Designing a minibinder for a Terrisporobacter ferredoxin-type protein

The target is a 4Fe-4S ferredoxin-type domain-containing protein from Terrisporobacter sp.

Target sequence: MINNKELTYEDELKIEKIRKDLSGNFCRRCEYCLPCPKSINIPQNFLLEGYYTRYNLKEWALERYESLGDAKASKCIECGICEEKCPYNLPIRSMLKNVCEKLENR

Starting binder sequence: SFSPRDLADIRILARMLREKGLSERQATELATARIALGYSFEMAAGLIYVAPADDLRDINRYLRRKL

In silico complex, binder last:
């Protein structure tokens, strides 16, 4: 059971720091960019890249990335439709290139 | 033989995991595994914040095989 007694002031500061550090440019998986004309699962590609590069789950992330098959970032034709739809103005085309560089061009 | 700091970190991480929908057992297992493997609180908390619950359950199963 988690009542107010379980969180100290220092605990709350740690949690707030996490929220602040994640306030940057990241995909919130809202899916407004979908469907992609090439059927790329854009939010999933970004999630897997994070597991690989930031959260130290490289082997697990690569296994799941390979299971994406034809939904991988490498299918991108740079049409830009996704960026027109993104409510957070994410640079999706460049982010997908980064996914390819990290997960396919190793 | 976790330090008092590690136990506090585990408690916070487990709460975050339960708020995502993991069971009490799964939350305790995953939070404990991340700290026992030496991951920083920030790395563990960041993962929990961004990942969907199903991924967290799969990650827990994966890490349990590694231990």
């Amino acid at each position: 059971m988690i009542n107010n007694k379980e969180l100290t002031y220092e605990d709350e500061l740690k949690i707030e720091k996490i929220r602040k550090d994640l306030s940057g440019n990241f995909c919130r998986r809202c899916e407004y960019c979908l469907p992609c004309p090439k059927s790329i699962n854009i939010p999933q590609n970004f999630l897997l890249e994070g597991y690989y590069t930031r959260y130290n789950l490289k082997e697990w992330a690569l296994e799941r990335y390979e299971s994406l098959g034809d939904a991988k970032a490498s299918k991108c034709i740079e049409c830009g439709i996704c960026e027109e739809k993104c409510p957070y103005n994410l640079p999706i085309r460049s982010m997908l290139k980064n996914v390819c560089e990290k997960l396919e061009n190793r | 033989s976790f330090s008092p700091r590690d136990l506090a970190d585990i408690r916070i991480l487990a709460r975050m995991l339960r708020e995502k929908g993991l069971s009490e057992r799964q939350a305790t297992e995953l939070a404990t595994a991340r700290i026992a493997l030496g991951y920083s609180f920030e790395m563990a908390a960041g993962l929990i914040y961004v990942a969907p619950a199903d991924d967290l359950r799969d990650i827990n199963r994966y890490l349990r095989r590694k231990l």

All structures and binding outcomes here are computed, and none has been checked by experiment.

Is Leu47Trp, in the binder's third helix, a predicted upgrade over the starting design?

Result: No, it is a predicted downgrade, so the starting design remains the current lead. Leucine rests against the target's Tyr51, Tyr55 and Leu57, and tryptophan touches the same residues. The contacts do not explain the loss, though the bulky ring may fit this hydrophobic patch less comfortably.

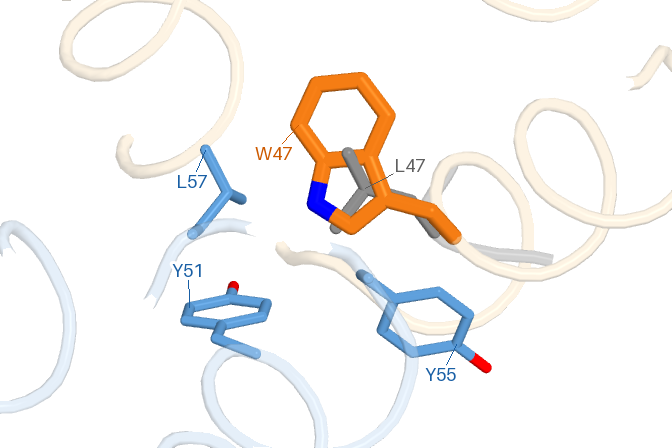
Leu47Trp beside the target's Tyr51, Tyr55 and Leu57, with the old side chain gray, the new one orange and target residues blue. These views use one predicted model apiece and draw its polar contacts as dashes; the discussion ignores those that don't recur across predictions.

How does the Asp55Tyr variant fare in the model against the current lead?

Result: It fares far worse. From the binder's fourth helix, Asp55 hydrogen-bonds to the target's Tyr51, lies against Tyr51 and Trp60, and forms a salt bridge with Arg64. With tyrosine, no reliable bound arrangement emerges. A large neutral ring probably cannot replace a compact, negatively charged group here.

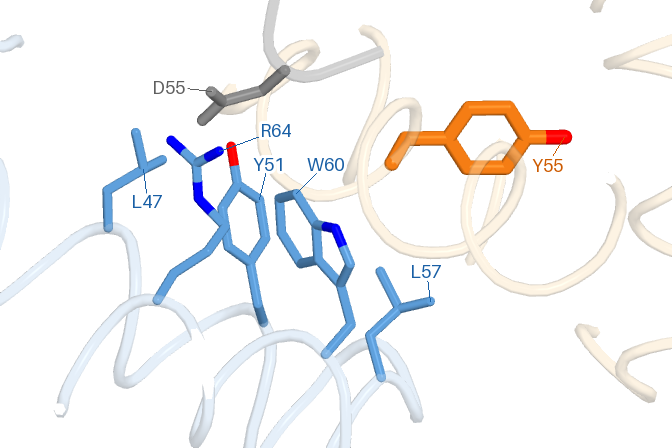
Asp55Tyr, laid onto the earlier design's pose, with the target's Tyr51, Trp60 and Arg64.

After Glu42Arg, Leu47Ala, Tyr49Leu and Leu63Asp together, is the binder expected to attach better?

Result: No, it is expected to attach far less well, and the model cannot place it with confidence. In the lead, Glu42 meets the target's Ile18, Leu47 covers the tyrosine patch, Tyr49 lies against target Arg19 and Leu22, and Leu63 grazes target Leu57. Lost hydrophobic surface and altered charges could both contribute, but no single substitution can be blamed.

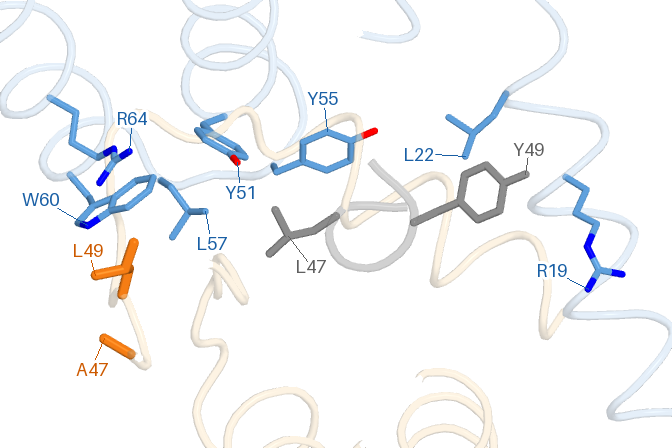
Leu47Ala and Tyr49Leu, laid onto the earlier design's pose, with the target's Arg19, Leu22, Tyr51, Tyr55 and Leu57.

True or false: combining Arg15Glu, Arg34Ile, Tyr49Leu and Ala51Val would boost predicted affinity?

Result: False; predicted affinity goes down. The new residues at binder positions 15, 49 and 51 keep their target partners: Leu7, Arg19 with Leu22, and Tyr51, respectively. Isoleucine cannot make Arg34's hydrogen bond to the target's Tyr55 backbone, although binder Tyr39 now bonds there instead of to Asn56. Binder Leu47 also loses target Leu57, and Val50 loses target Tyr55, so looser central packing may be the cost.

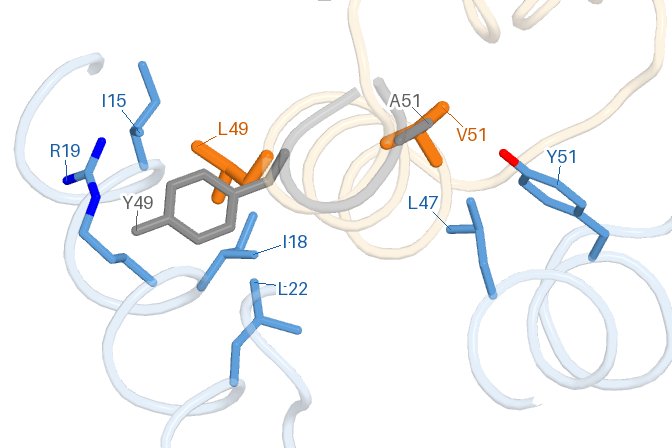
Tyr49Leu and Ala51Val with the target's Arg19, Leu22 and Tyr51.

Is Arg34Phe with Asp55Leu an upgrade for predicted binding?

Result: No, it is a large predicted downgrade, with no dependable model of the complex. Neither hydrophobic replacement can supply the original polar links, from Arg34 to the target's Tyr55 backbone and from Asp55 to its Tyr51 and Arg64. Given Asp55Tyr, losing the aspartate is a plausible cause, though this pair does not isolate it.

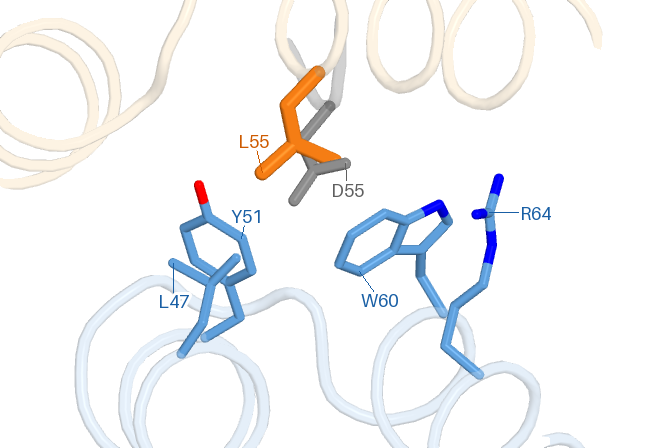
Asp55Leu with the target's Tyr51, Trp60 and Arg64.

How does the variant carrying Leu47Val and Tyr49Trp compare with the current lead?

Result: It is predicted to fare worse. The shorter valine keeps the target's Tyr51 and Tyr55 but no longer reaches Leu57. Tryptophan retains target Arg19 and Leu22 and adds Phe26, while binder Lys20 comes near the similarly charged target Arg29. The thinner packing at position 47 or this repulsion may outweigh the added aromatic contact.

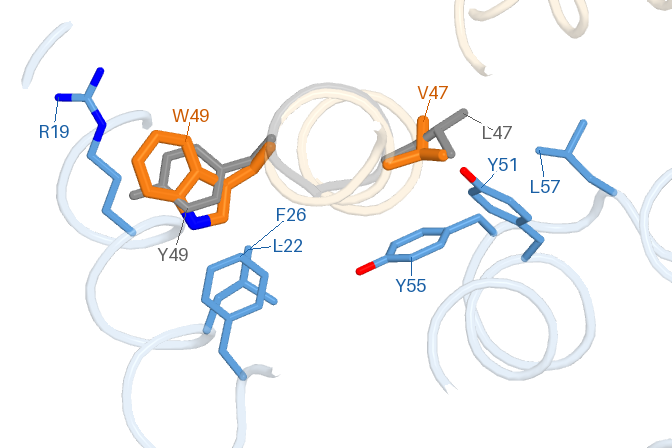
Leu47Val and Tyr49Trp with the target's Leu22, Phe26, Tyr51, Tyr55 and Leu57.

Does the binder attach better in the model after Tyr62Phe and Lys66Phe?

Result: No, its modelled attachment is much weaker. Both positions lie in the fourth helix and face the target's Glu59, which takes a hydrogen bond from Tyr62 and a salt bridge from Lys66. Phe62 still leans on target Glu59 and Trp60, but Phe66 hardly reaches Glu59. Leaving that carboxylate beside nonpolar rings without its polar partners is probably costly.

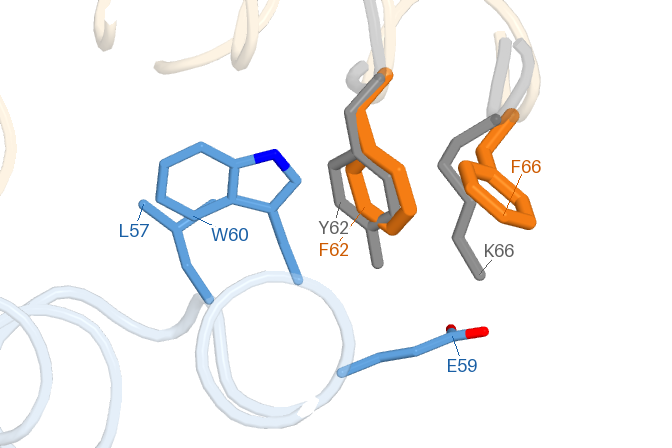
Tyr62Phe and Lys66Phe with the target's Glu59 and Trp60.

True or false: Arg5Gln would raise the binder's computed affinity?

Result: True, computed affinity goes up, and this variant becomes the current lead. Arg5, in the first helix, holds a positive charge close to the target's Lys14. Neutral glutamine only brushes that lysine. Relief of the repulsion likely explains the gain, which comes even though binder Phe41 loses contact with target Ile18.

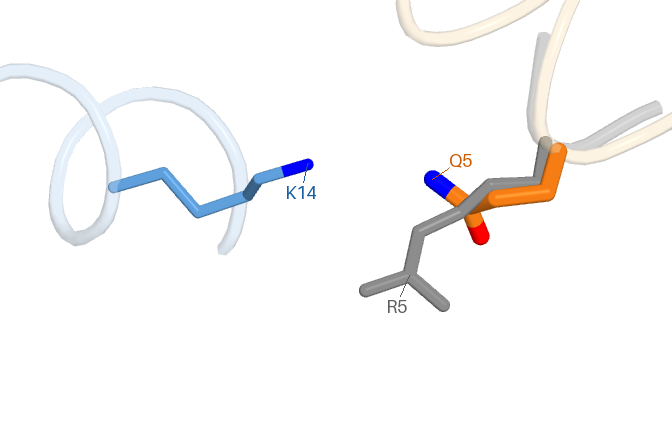
Arg5Gln beside the target's Lys14.

Is Tyr49Gln with Pro52Asp a predicted upgrade over the current lead?

Result: No, it is a predicted downgrade. In this lead, Tyr49 spreads over the target's Arg19, Leu22 and Phe26, whereas glutamine merely skims Ile18 and Leu22. Pro52, in the loop after the third helix, rests on the target's Arg29 and Leu47, and aspartate trades that for a salt bridge with Arg29. The new charge pair apparently does not repay the lost packing.

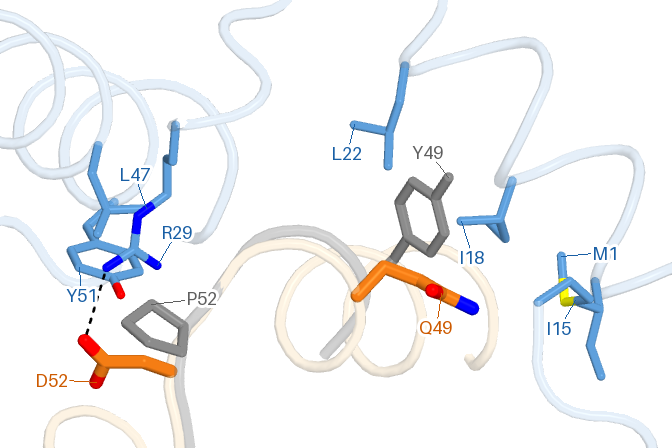
Tyr49Gln and Pro52Asp with the target's Ile18, Leu22, Arg29 and Leu47.

How does the combination of Arg11Tyr and Pro52Gln fare in the prediction?

Result: It fares worse. Arg11 hydrogen-bonds to the target's Glu6 backbone, while tyrosine lies against Asn3 instead. Gln52 keeps proline's partners and adds a backbone hydrogen bond with target Tyr51. Elsewhere, binder Tyr39 leaves target Asn56 and replaces Arg34 at the target's Tyr55 backbone. These shifts, or the loss of proline's rigidity, could be responsible.

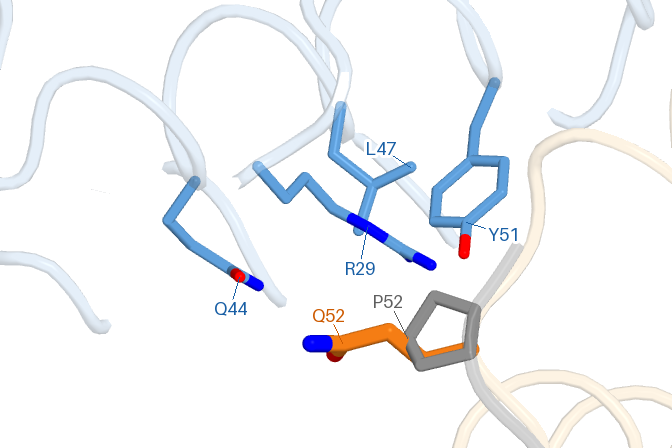
Pro52Gln with the target's Arg29, Leu47 and Tyr51.

After Leu47Phe, is the binder expected to hold the target better than before?

Result: No, it is expected to hold less well. Phenylalanine touches the target's Tyr51, Tyr55 and Leu57 just as leucine does, but neighboring binder Met43 loses target Tyr55. Taken with Leu47Trp, this suggests that the patch prefers leucine's shape to an aromatic ring.

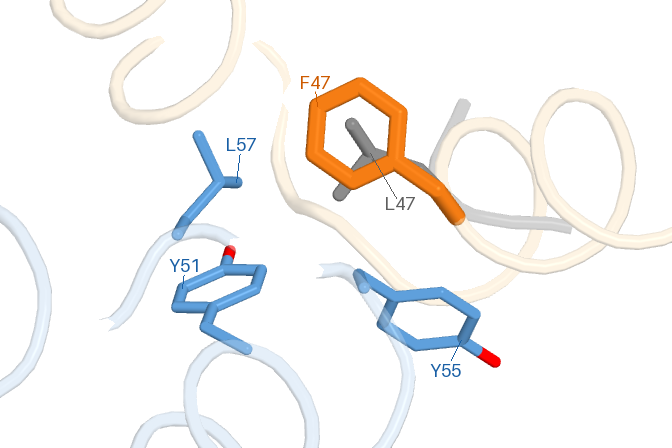
Leu47Phe with the target's Tyr51, Tyr55 and Leu57.

True or false: Asp55Leu on its own would boost predicted affinity?

Result: False; predicted affinity falls sharply, and the binder's placement becomes uncertain. Leucine is close to aspartate in size but can neither hydrogen-bond to the target's Tyr51 nor pair with its Arg64. Since both leucine and tyrosine fare so poorly, the carboxylate itself seems to matter.

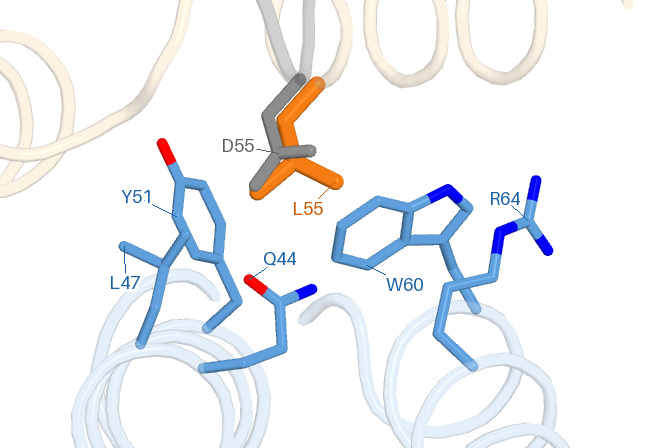
Asp55Leu with the target's Leu47, Tyr51, Trp60 and Arg64.

Is Arg34Leu with Tyr62His an upgrade for modelled binding?

Result: Yes, it is a predicted upgrade, and both substitutions join Arg5Gln in the current lead. Leu34, in the second helix, has no lasting target contact, and binder Tyr39 takes over at the target's Tyr55 backbone while shifting its Asn56 bond to that residue's backbone. His62 keeps the target's Trp60 but gives up Leu57, and binder Ile59 gains target Tyr51. The interface may settle better, yet similar Tyr39 shifts appear in poorer variants, so the cause remains unclear.

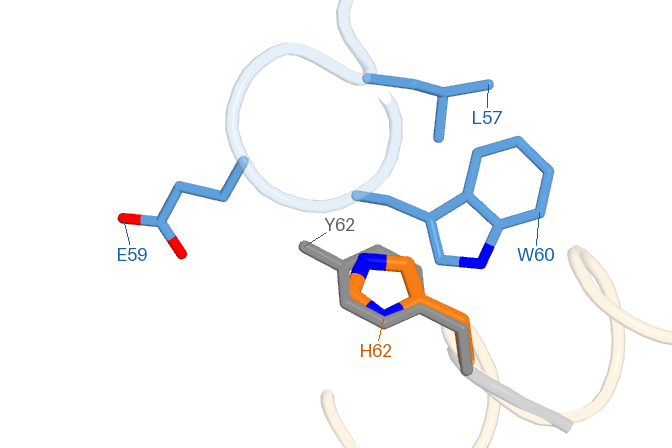
Tyr62His with the target's Leu57, Glu59 and Trp60.

How does the variant with Ile12Leu, Glu19Asp, Ala31Gly and Phe41Trp fare against the current lead?

Result: It is predicted to fare better, and all four substitutions are carried forward. Leu12 keeps the target's Asp11 but loses Ile15, and Trp41 lies against target Lys14 as phenylalanine does. Binder positions 19 and 31 have no stable target contact before or after. A broader ring might cover the lysine's hydrocarbon stem better, but the contacts do not account for the gain.

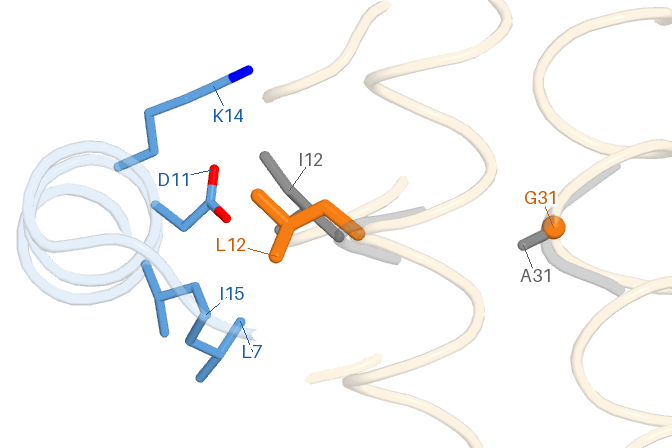
Ile12Leu and Ala31Gly, shown with the target's Asp11, Lys14 and Ile15.

Does Leu47Asp make the binder attach better in the model?

Result: No, modelled attachment is far poorer, and no trustworthy bound position is found. The substitution swaps a hydrophobic side chain for a short, charged one where leucine meets the target's Tyr51, Tyr55 and Leu57. Burying a carboxylate there would probably cost both packing and favorable contact with water.

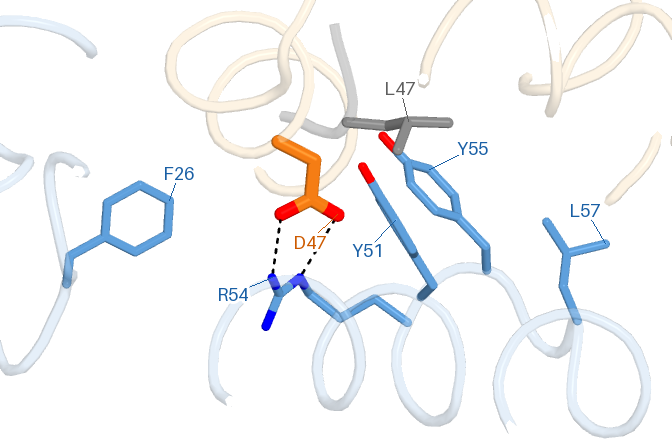
Leu47Asp with the target's Tyr51, Tyr55 and Leu57.

True or false: Arg15Trp, Met43Val, Asp58Tyr and His62Asn together would raise predicted affinity?

Result: False; predicted affinity stays about level, and the current lead is kept. Trp15 adds the target's Glu6 and Ile15 to arginine's partners, Asn4 and Leu7, while Val43 retains target Tyr55. Tyr58 keeps target Trp60 but forfeits the salt bridge with Arg64, and Asn62 slips away from Trp60. Gains along the first helix may offset losses along the fourth.

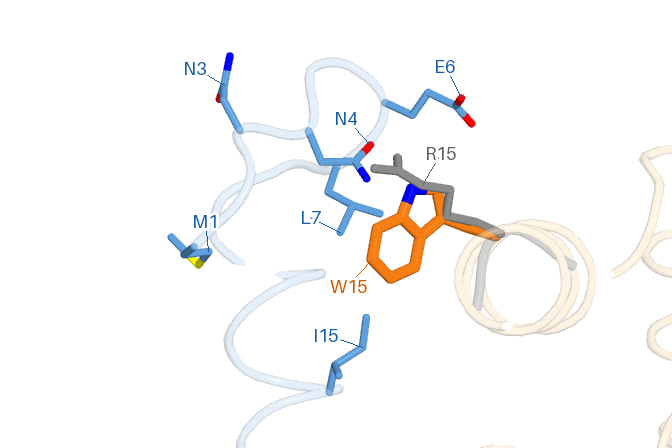
Arg15Trp with the target's Asn4, Glu6, Leu7 and Ile15.

The best design overall carries Arg5Gln, Ile12Leu, Glu19Asp, Ala31Gly, Arg34Leu, Phe41Trp and Tyr62His. It is predicted to bind far better than the starting design, with a confidently modelled interface.

Final binder sequence: SFSPQDLADIRLLARMLRDKGLSERQATELGTALIALGYSWEMAAGLIYVAPADDLRDINRHLRRKL

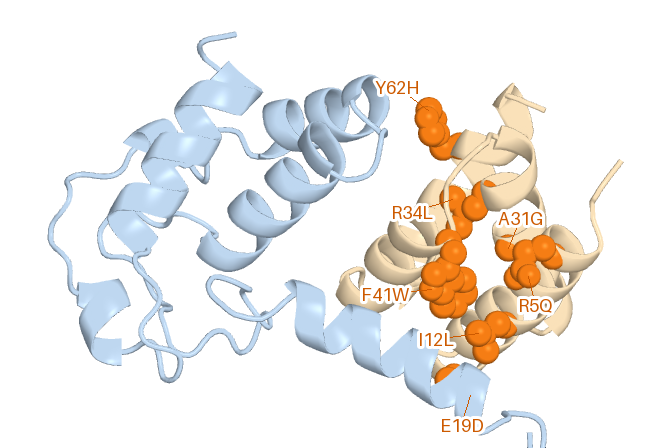
The whole final complex, with the target pale blue, the binder pale orange and side chains that differ from the start as orange spheres.

The predictions favor a binder anchored by Leu47 and Asp55. Position 47 suits a medium-sized aliphatic side chain against the target's Tyr51, Tyr55 and Leu57, with aromatic rings and especially aspartate best avoided. Position 55 suits a small acidic side chain that can reach target Tyr51 and Arg64, while leucine and tyrosine are strongly disfavored.

Around these anchors, the favored design keeps Tyr49 on the target's Arg19, Leu22 and Phe26, Pro52 on its Arg29 and Leu47, and Tyr39 bonded to the backbone of its Tyr55 and Asn56. Binder Asp58, Ile59 and His62 gather around target Trp60. Evidence for these supporting choices is weaker, coming from combined substitutions or modelled contacts alone.

At the edges, the predictions favor a neutral residue over arginine at binder position 5, near the target's Lys14, which pairs with binder Asp9. They also favor polar residues over a pair of phenylalanines at positions 62 and 66, near target Glu59. Extra bulk or an added contact does not by itself promise tighter predicted binding.